The target is the MULE transposase domain-containing protein from Sesamum.

Target sequence: MDGNQQVLPLAFAVVDEGTYPSWKWFLQQLSRHVIRGRRGMCLISDRHGGLIKAVREGPDFVSPHGVHRYCLRHVCSNFNSTIKNVVLKDLCWQAGSKYQLRKFNRIMEEIKKHDVKAFAYLDQINKEKWTASHDGGWRCSILTTNMS

Starting minibinder sequence: RKYRLFQLQLIDKNGNVFTLPPVEPDSPLISSKEEAVELLKIHGALFSNKEAKKIAKKFQKKFDKTDDYDEKVKAFKEYKRDLRKAYKKYLASQ

Co-folded model of the target and the binder:
């Protein structure tokens, strides 16, 4: 459960353009050589469309075999690129990092009161993929792809 | 044309975390698809290996200690070298 103390940088991506075919190839190699039929794997990444499509089509990171989650830092950065409000960006991070559903809901209501478009932006994202409160423990307290 | 740096994390059911290093178009990190497959095979074989965990911790510490790109590349090259050595030991023990 407390796996954020055990870091094994054993996987990498080699993609020339970050396109769907490049991600599909990489995930096939990861599945074949690293995952090798093991279940219970969680992949954390940014919200790149080609990667999302390749993950959805593969066997390793779809329920019930495994899951795919978004890096909270990238969610907040993408949110701020659209909303352009640092106070709301901070609330986005707070919402995603809370483990208690009650705290998440309170922060989402606060965002909604400030800016309905900001709320709508976040509400359209599957909460299981970006929030600790809806994760179900798969990401083992890992919120981001950054090592530091 | 430019490549995007991708940082991915892979987490197993025991909470072990595997981090994908950044890749640049003109980076010496990974020179080919063949090298990528080689390294993936090594990572798969050493998945729960204790020596590999120590190598990964050493790499992680060096990688996170600096913001300098060349130092990060150097740390990753050392990581590759150390993993290949551990893989040879692993194969010899089969």
């Amino acid at each position: 459960m407390d796996g954020n103390q055990q870091v094994l940088p054993l996987a990498f991506a080699v993609v020339d353009e970050g396109t769907y075919p490049s991600w599909k190839w990489f995930l096939q190699q990861l599945s074949r050589h690293v995952i090798r039929g093991r279940r219970g794997m969680c992949l954390i990444s940014d919200r790149h469309g080609g990667l999302i499509k390749a993950v959805r089509e593969g066997p390793d990171f779809v329920s019930p075999h495994g899951v795919h989650r978004y890096c909270l830092r990238h969610v907040c950065s993408n949110f701020n690129s659209t909303i352009k409000n640092v106070v709301l960006k901070d609330l986005c991070w707070q919402a995603g990092s809370k483990y208690q559903l009650r705290k998440f809901n309170r922060i989402m209501e606060e965002i909604k009161k400030h800016d309905v478009k900001a709320f709508a932006y976040l509400d359209q994202i599957n909460k299981e993929k970006w929030t600790a409160s809806h994760d179900g423990g798969w990401r083992c307290s890992i919120l981001t792809t950054n090592m530091s | 044309r430019k490549y995007r740096l991708f940082q991915l994390q892979l987490i197993d059911k025991n909470g072990n975390v595997f981090t994908l290093p950044p890749v640049e178009p003109d980076s010496p990190l990974i020179s080919s698809k063949e090298e990528a497959v080689e390294l993936l095979k090594i990572h798969g074989a050493l998945f729960s290996n204790k020596e590999a965990k120590k190598i990964a911790k050493k790499f992680q510490k060096k990688f996170d200690k600096t913001d300098d790109y060349d130092e990060k590349v150097k740390a990753f090259k050392e990581y590759k070298r150390d993993l290949r050595k551990a893989y040879k030991k692993y194969l010899a023990s089969q």

All structures and binding outcomes here are computed predictions, not laboratory measurements.

Binder Ala56, in the second helix, rests on target Leu8. Is the Ala56 to Val variant worth synthesizing for tighter binding?

Prediction: Probably not; binding looks unchanged. Valine only grazes target Leu8, Pro9 and Leu10, so its added bulk seems to bury little. The start remains the running best.

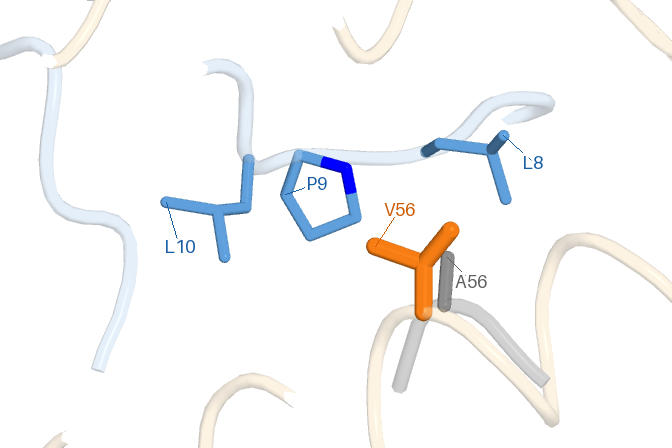
Binder Ala56 to Val near target Leu8, Pro9 and Leu10, with the old side chain overlaid in gray, the new in orange and target residues in blue. Dashes in these pictures mark polar contacts in a single prediction; the text follows the consensus of the predictions, so the two can differ.

Binder Leu8, in the first strand, touches target Trp23, Phe26 and Ser45. Does changing Leu8 to Met affect binding?

Prediction: It doesn't appear to. Methionine keeps those partners and also reaches target Leu43 and Leu51, suggesting that this largely hydrophobic pocket accepts either side chain.

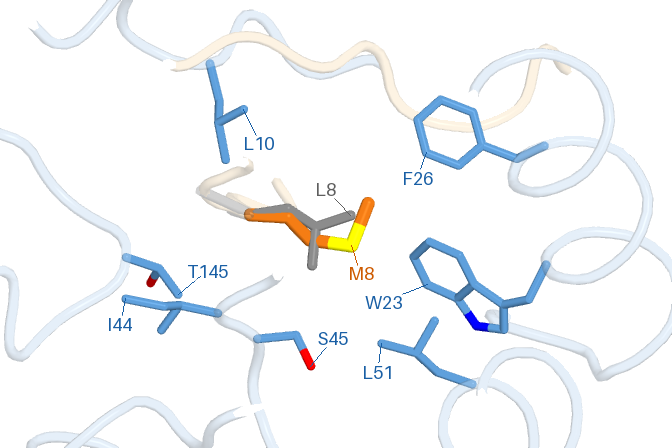
Binder Leu8 to Met near target Trp23, Phe26, Ser45 and Leu51.

Binder Val17, in the second strand, shares a backbone hydrogen bond with target Leu8 and touches target Ile142. Judge Val17 to Glu: does binding drop?

Prediction: No, it holds steady. Glutamate lies against target Val7 and Ile142, although the backbone bond disappears. The position may be exposed enough to tolerate a charge.

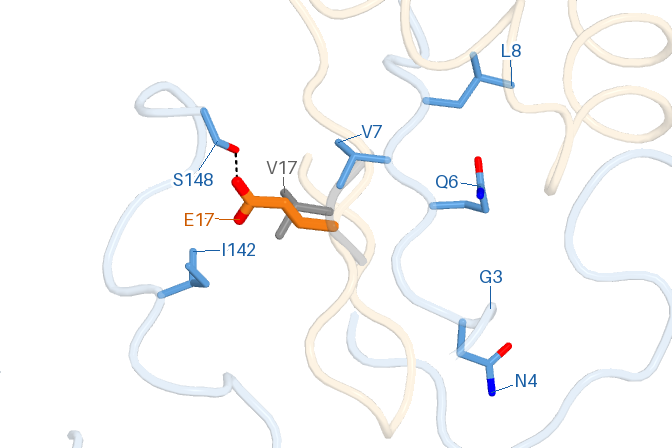
Binder Val17 to Glu near target Val7, Leu8 and Ile142.

Binder loop residue Tyr3 touches target Val15, and binder Val17 meets target Leu8 and Ile142. In the binder's first helix, Ala36 grazes target Trp25 and Lys41 contacts target His33. Do Tyr3 to Ser, Val17 to Ile, Ala36 to Gln and Lys41 to Pro make a stronger binder?

Prediction: No, a far weaker one. The model cannot place it reliably, so its contacts are unknown. Proline may break the helix, but this trial does not isolate it.

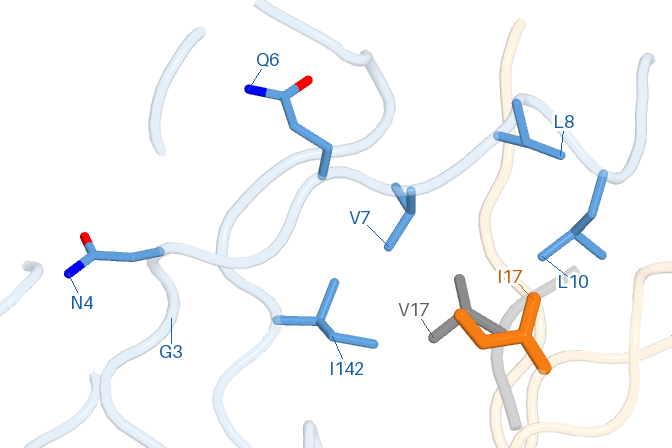
Binder Val17 to Ile near target Leu8 and Ile142.

Binder Pro21, in the second strand, leans on target Phe12. Is Pro21 to Gln worth making for tighter binding?

Prediction: Yes, likely worth it. Glutamine keeps that contact and adds a backbone hydrogen bond with target Ala11. Proline has no backbone NH to donate, so replacing it plausibly eases strand pairing. This variant becomes the running best.

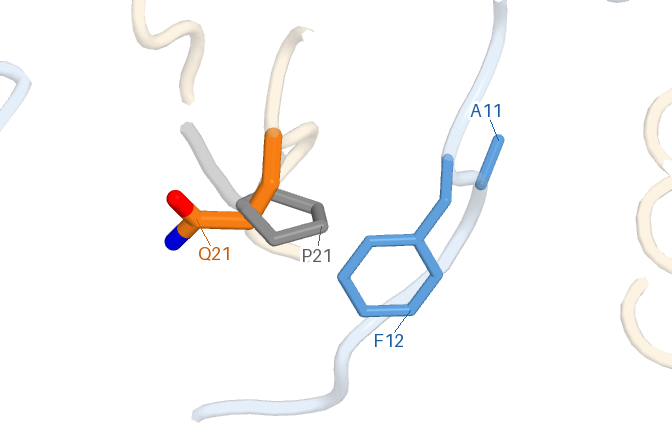
Binder Pro21 to Gln near target Ala11 and Phe12.

The binder's first-strand Leu10 touches target Met41 and Phe61, and its Gln21 pairs with target Ala11. Its Lys41 contacts target His33, which its nearby Gly44 skims. Do Leu10 to Val, Gln21 to Met, Lys41 to Ser and Gly44 to Gln affect binding?

Prediction: They seem to: binding weakens greatly. Valine keeps both partners, methionine bonds to the backbone of target Phe12 instead, and serine and glutamine make only faint contact. Altered pairing and looser helix packing may both contribute.

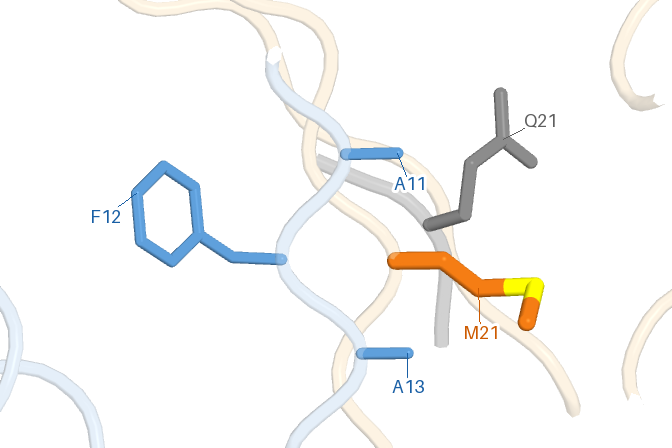
Binder Gln21 to Met near target Ala11, Phe12 and Ala13.

Binder strand residues Phe6 and Phe18 touch target Asp46 and Leu8, respectively. In the binder's first helix, Val37 meets target Trp25, Gln29 and His33, while His43 hydrogen-bonds to target Leu10. Judge Phe6 to Asp, Phe18 to Ala, Val37 to Leu and His43 to Arg: does binding drop?

Prediction: Yes, it drops. Aspartate bonds to target His74 but sits near the negative target Asp46. Alanine loses steady contact, leucine keeps only target Gln29, and arginine lacks the hydrogen bond. Repulsion and lost packing probably combine.

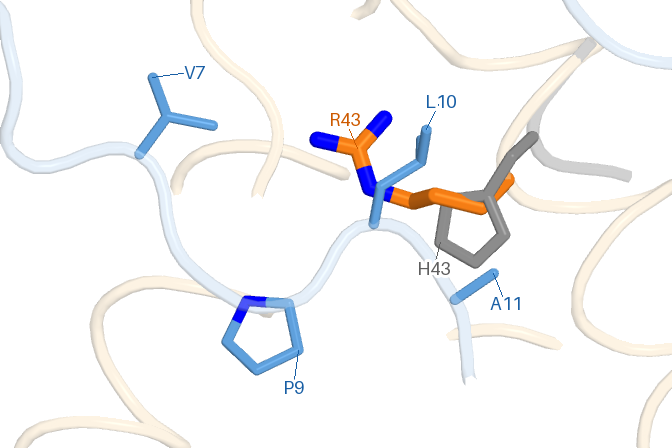
Binder His43 to Arg near target Pro9, Leu10 and Ala11.

Binder Phe6, Lys41 and third-helix Phe76 touch target Asp46, His33 and Phe12, respectively, while binder loop residue Lys13 brushes target Gly40. Do Phe6 to Tyr, Lys13 to Leu, Lys41 to Arg and Phe76 to Tyr make a stronger binder?

Prediction: No, a weaker one. Binder Tyr6 meets target Val15, Gly18 and Trp23, and binder Tyr76 moves to target Ala11. Leucine settles on target Gly40, while arginine only skims target His33. These contacts don't clearly explain the loss.

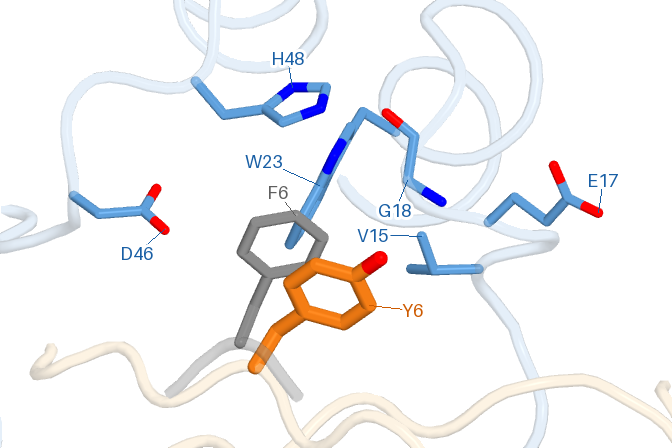
Binder Phe6 to Tyr near target Val15, Gly18 and Trp23.

Binder Phe6, Leu8, Leu10 and Phe18 have partners including target Asp46, Trp23, Met41 and Leu8, respectively. Are Phe6 to Met, Leu8 to Met, Leu10 to Glu and Phe18 to Tyr worth combining for tighter binding?

Prediction: No, the variant probably binds worse. The binder shifts: the methionines pair with target Ala13 and Ala11, glutamate meets target Leu8, and tyrosine takes over backbone pairing with target Ile44. A charge may be unwelcome in binder Leu10's hydrophobic site, though no change is tested separately here.

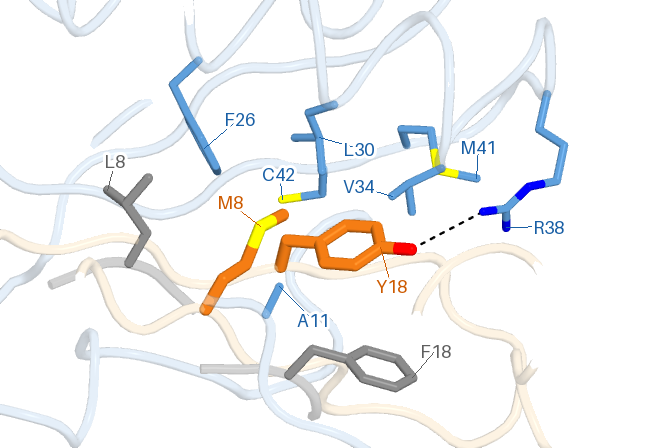
Overlay of binder Leu8 to Met and Phe18 to Tyr near target Ala11, Leu30, Met41 and Cys42.

The binder's first-strand Gln7 hydrogen-bonds to target Thr145, and its Leu8 touches target Trp23, Leu43 and Ser45. Its loop residues Lys13 and Asn14 graze target Gly40 and Asn4, respectively. Do Gln7 to Asn, Leu8 to Ile, Lys13 to Ile and Asn14 to Ser affect binding?

Prediction: They seem to: binding weakens. The binder moves, its Ile8 meeting target Leu10 and Phe26 and its Ile13 meeting target Asn4 and Cys140. Binder Gln9 loses its bonds to target Ile44 and Thr145, suggesting that displacing the first strand is costly.

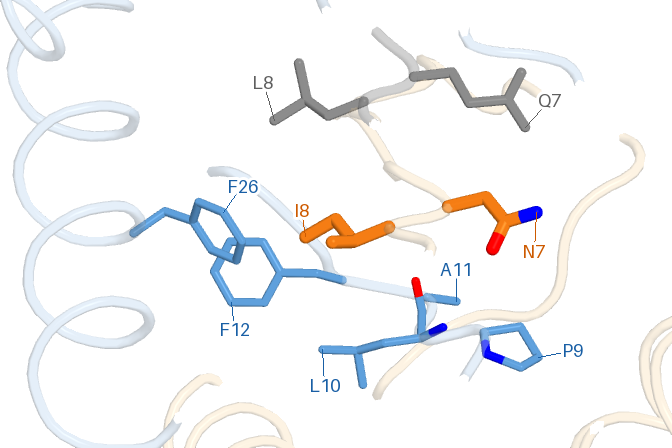
Overlay of binder Leu8 to Ile and Gln7 to Asn near target Leu10, Ala11 and Phe26.

Binder Gln7 bonds through its backbone to target Thr145 and touches target Asn146. Judge Gln7 to Ser: does binding drop?

Prediction: No, it holds steady. Serine only brushes target Ile44, Ser45 and Thr145, so the longer side chain seems dispensable.

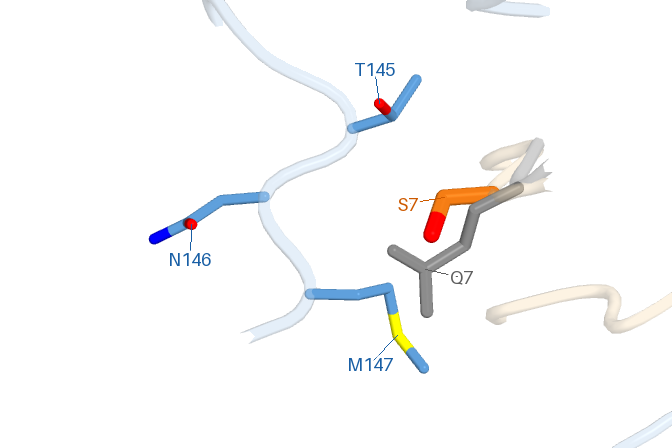
Binder Gln7 to Ser near target Thr145, Asn146 and Met147.

Binder Lys53, in the second helix, lightly touches target Gln6 and Leu8. Is the Lys53 to Arg variant a stronger binder?

Prediction: No, it binds about as well. Arginine rests on target Gln6, and backbone bonds rearrange along the binder's second strand, with gains perhaps offsetting losses.

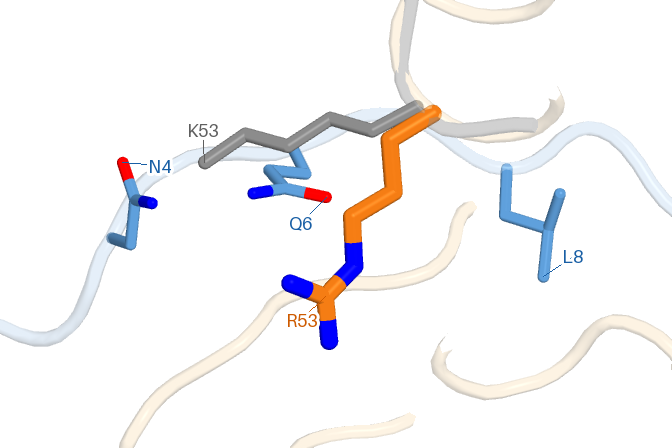
Binder Lys53 to Arg near target Asn4, Gln6 and Leu8.

Binder Phe47, in a loop, nestles against target Val34, Arg38 and Met41. Is Phe47 to Asn worth synthesizing for tighter binding?

Prediction: No, it probably binds worse. Asparagine scarcely reaches target Leu8 and Arg38. A small polar group apparently cannot replace the ring on this mostly greasy patch.

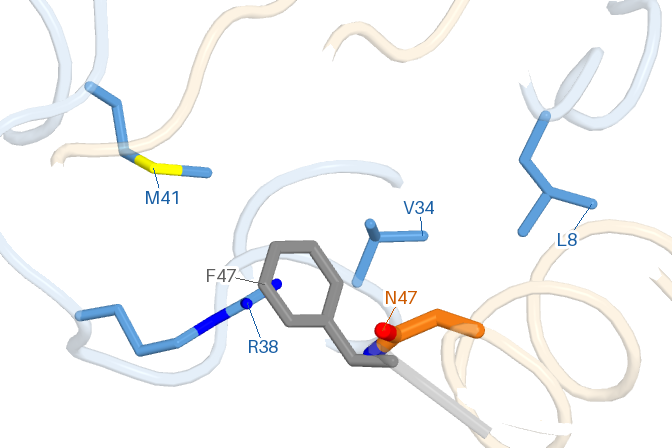
Binder Phe47 to Asn near target Val34, Arg38 and Met41.

The binder's first-strand Ile11 pairs with target Cys42 and touches target Ile44, Arg139, Cys140 and Ile142. In its second strand, Asn16 meets target Gln6 and Thr19 skims target Leu8 through Ala11; its helical Phe59 has no lasting target contact. Do Ile11 to Asn, Asn16 to Val, Thr19 to Trp and Phe59 to Asp affect binding?

Prediction: They seem to: binding weakens. The binder repositions, with valine pairing with target Cys42, tryptophan covering target Ile44 and Ile142, asparagine moving to target Asn4, and aspartate unengaged. Losing the hydrophobic isoleucine may help dislodge the first strand.

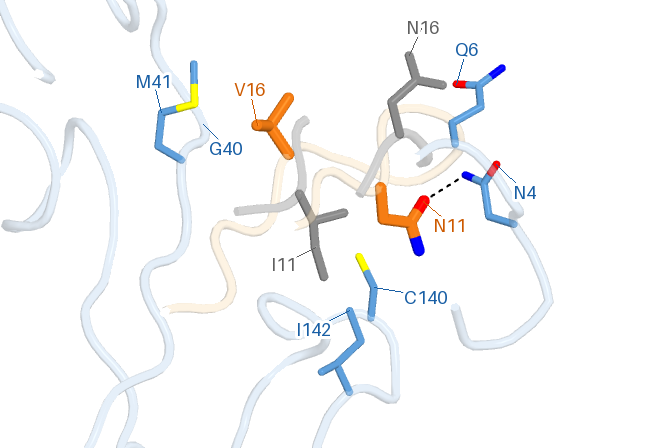
Overlay of binder Ile11 to Asn and Asn16 to Val near target Asn4, Met41 and Ile142.

The binder's Phe18 touches target Leu8, its second-strand Pro22 and helical Ala36 graze target Ala13, and its His43 meets target Pro9 and Leu10. Do Phe18 to Leu, Pro22 to Ala, Ala36 to Gln and His43 to Ile make a stronger binder?

Prediction: Yes, stronger. Leucine spans target Leu8 through Leu10, alanine meets target Val15 and Trp23, and isoleucine keeps target Pro9. Glutamine contacts target Ala13, Val14, Trp25 and Phe26, hydrogen-bonding to that valine's backbone. Broader packing and another proline removed may both help, but credit cannot be divided, and binder Gln36 also appeared in a much poorer variant. All four changes join Gln21 in the running best.

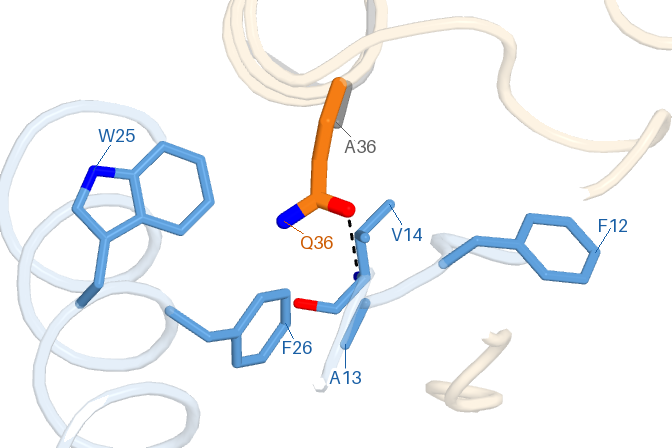
Binder Ala36 to Gln near target Ala13, Val14, Trp25 and Phe26.

Binder Ile11 and Thr19 pair with target Cys42 and Ala11, respectively. Binder Asn16 now touches target Leu8, and binder loop residue Ile30 meets target Phe12 and Val14. Are Ile11 to Val, Asn16 to Gln, Thr19 to Leu and Ile30 to Tyr worth combining for tighter binding?

Prediction: Probably not; binding looks unchanged. Valine keeps its backbone bond, while leucine loses its own but still touches target Leu10. Glutamine grazes target Gln6, and tyrosine retains target Val14. Enough hydrophobic contact seems to survive, and the running best stands.

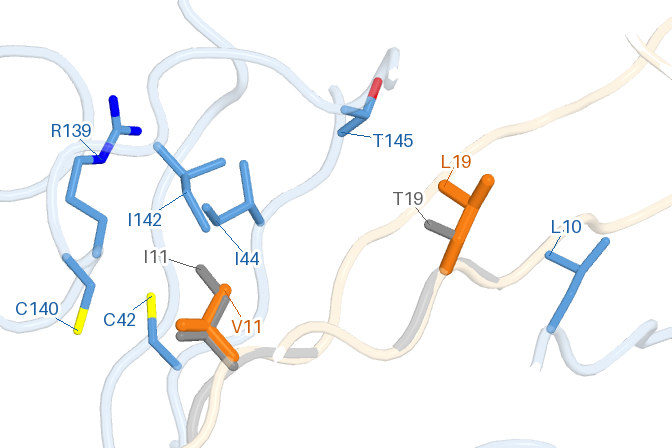
Binder Ile11 to Val and Thr19 to Leu near target Leu10, Cys42 and Ile44.

The overall best carries Phe18 to Leu, Pro21 to Gln, Pro22 to Ala, Ala36 to Gln and His43 to Ile. It is predicted to bind far better than the start, with a confidently modelled interface.

Final sequence: RKYRLFQLQLIDKNGNVLTLQAVEPDSPLISSKEEQVELLKIIGALFSNKEAKKIAKKFQKKFDKTDDYDEKVKAFKEYKRDLRKAYKKYLASQ

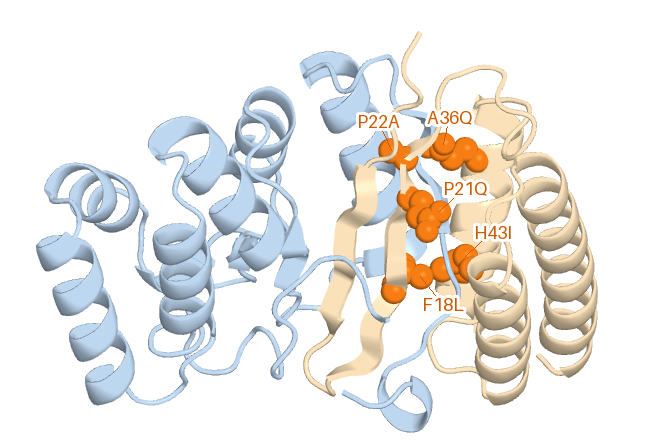
The final complex, with the target pale blue, the binder pale orange and changed side chains as orange spheres.

The predictions favor a binder that pairs with two stretches of target backbone. Its first strand bonds to target Cys42 and Ile44 through binder Ile11 and Gln9, supported by hydrophobic side chains: leucine or methionine at binder position 8, leucine at 10, and isoleucine or valine at 11. Its second strand follows target Gln6 through Val15 and does better without proline at binder position 21, and possibly 22.

The predictions also favor keeping binder Phe47 near target Val34, and an intact first helix against target Trp25 through Val34, with binder Gln36 and Ile43 supported only in combination with Leu18 and Ala22. Binder positions 7, 17, 53 and 56 tolerate the single changes tried. Avoid a small polar residue at binder position 47 and, more tentatively, acids at 6 or 10, a polar residue at 11, or proline at 41.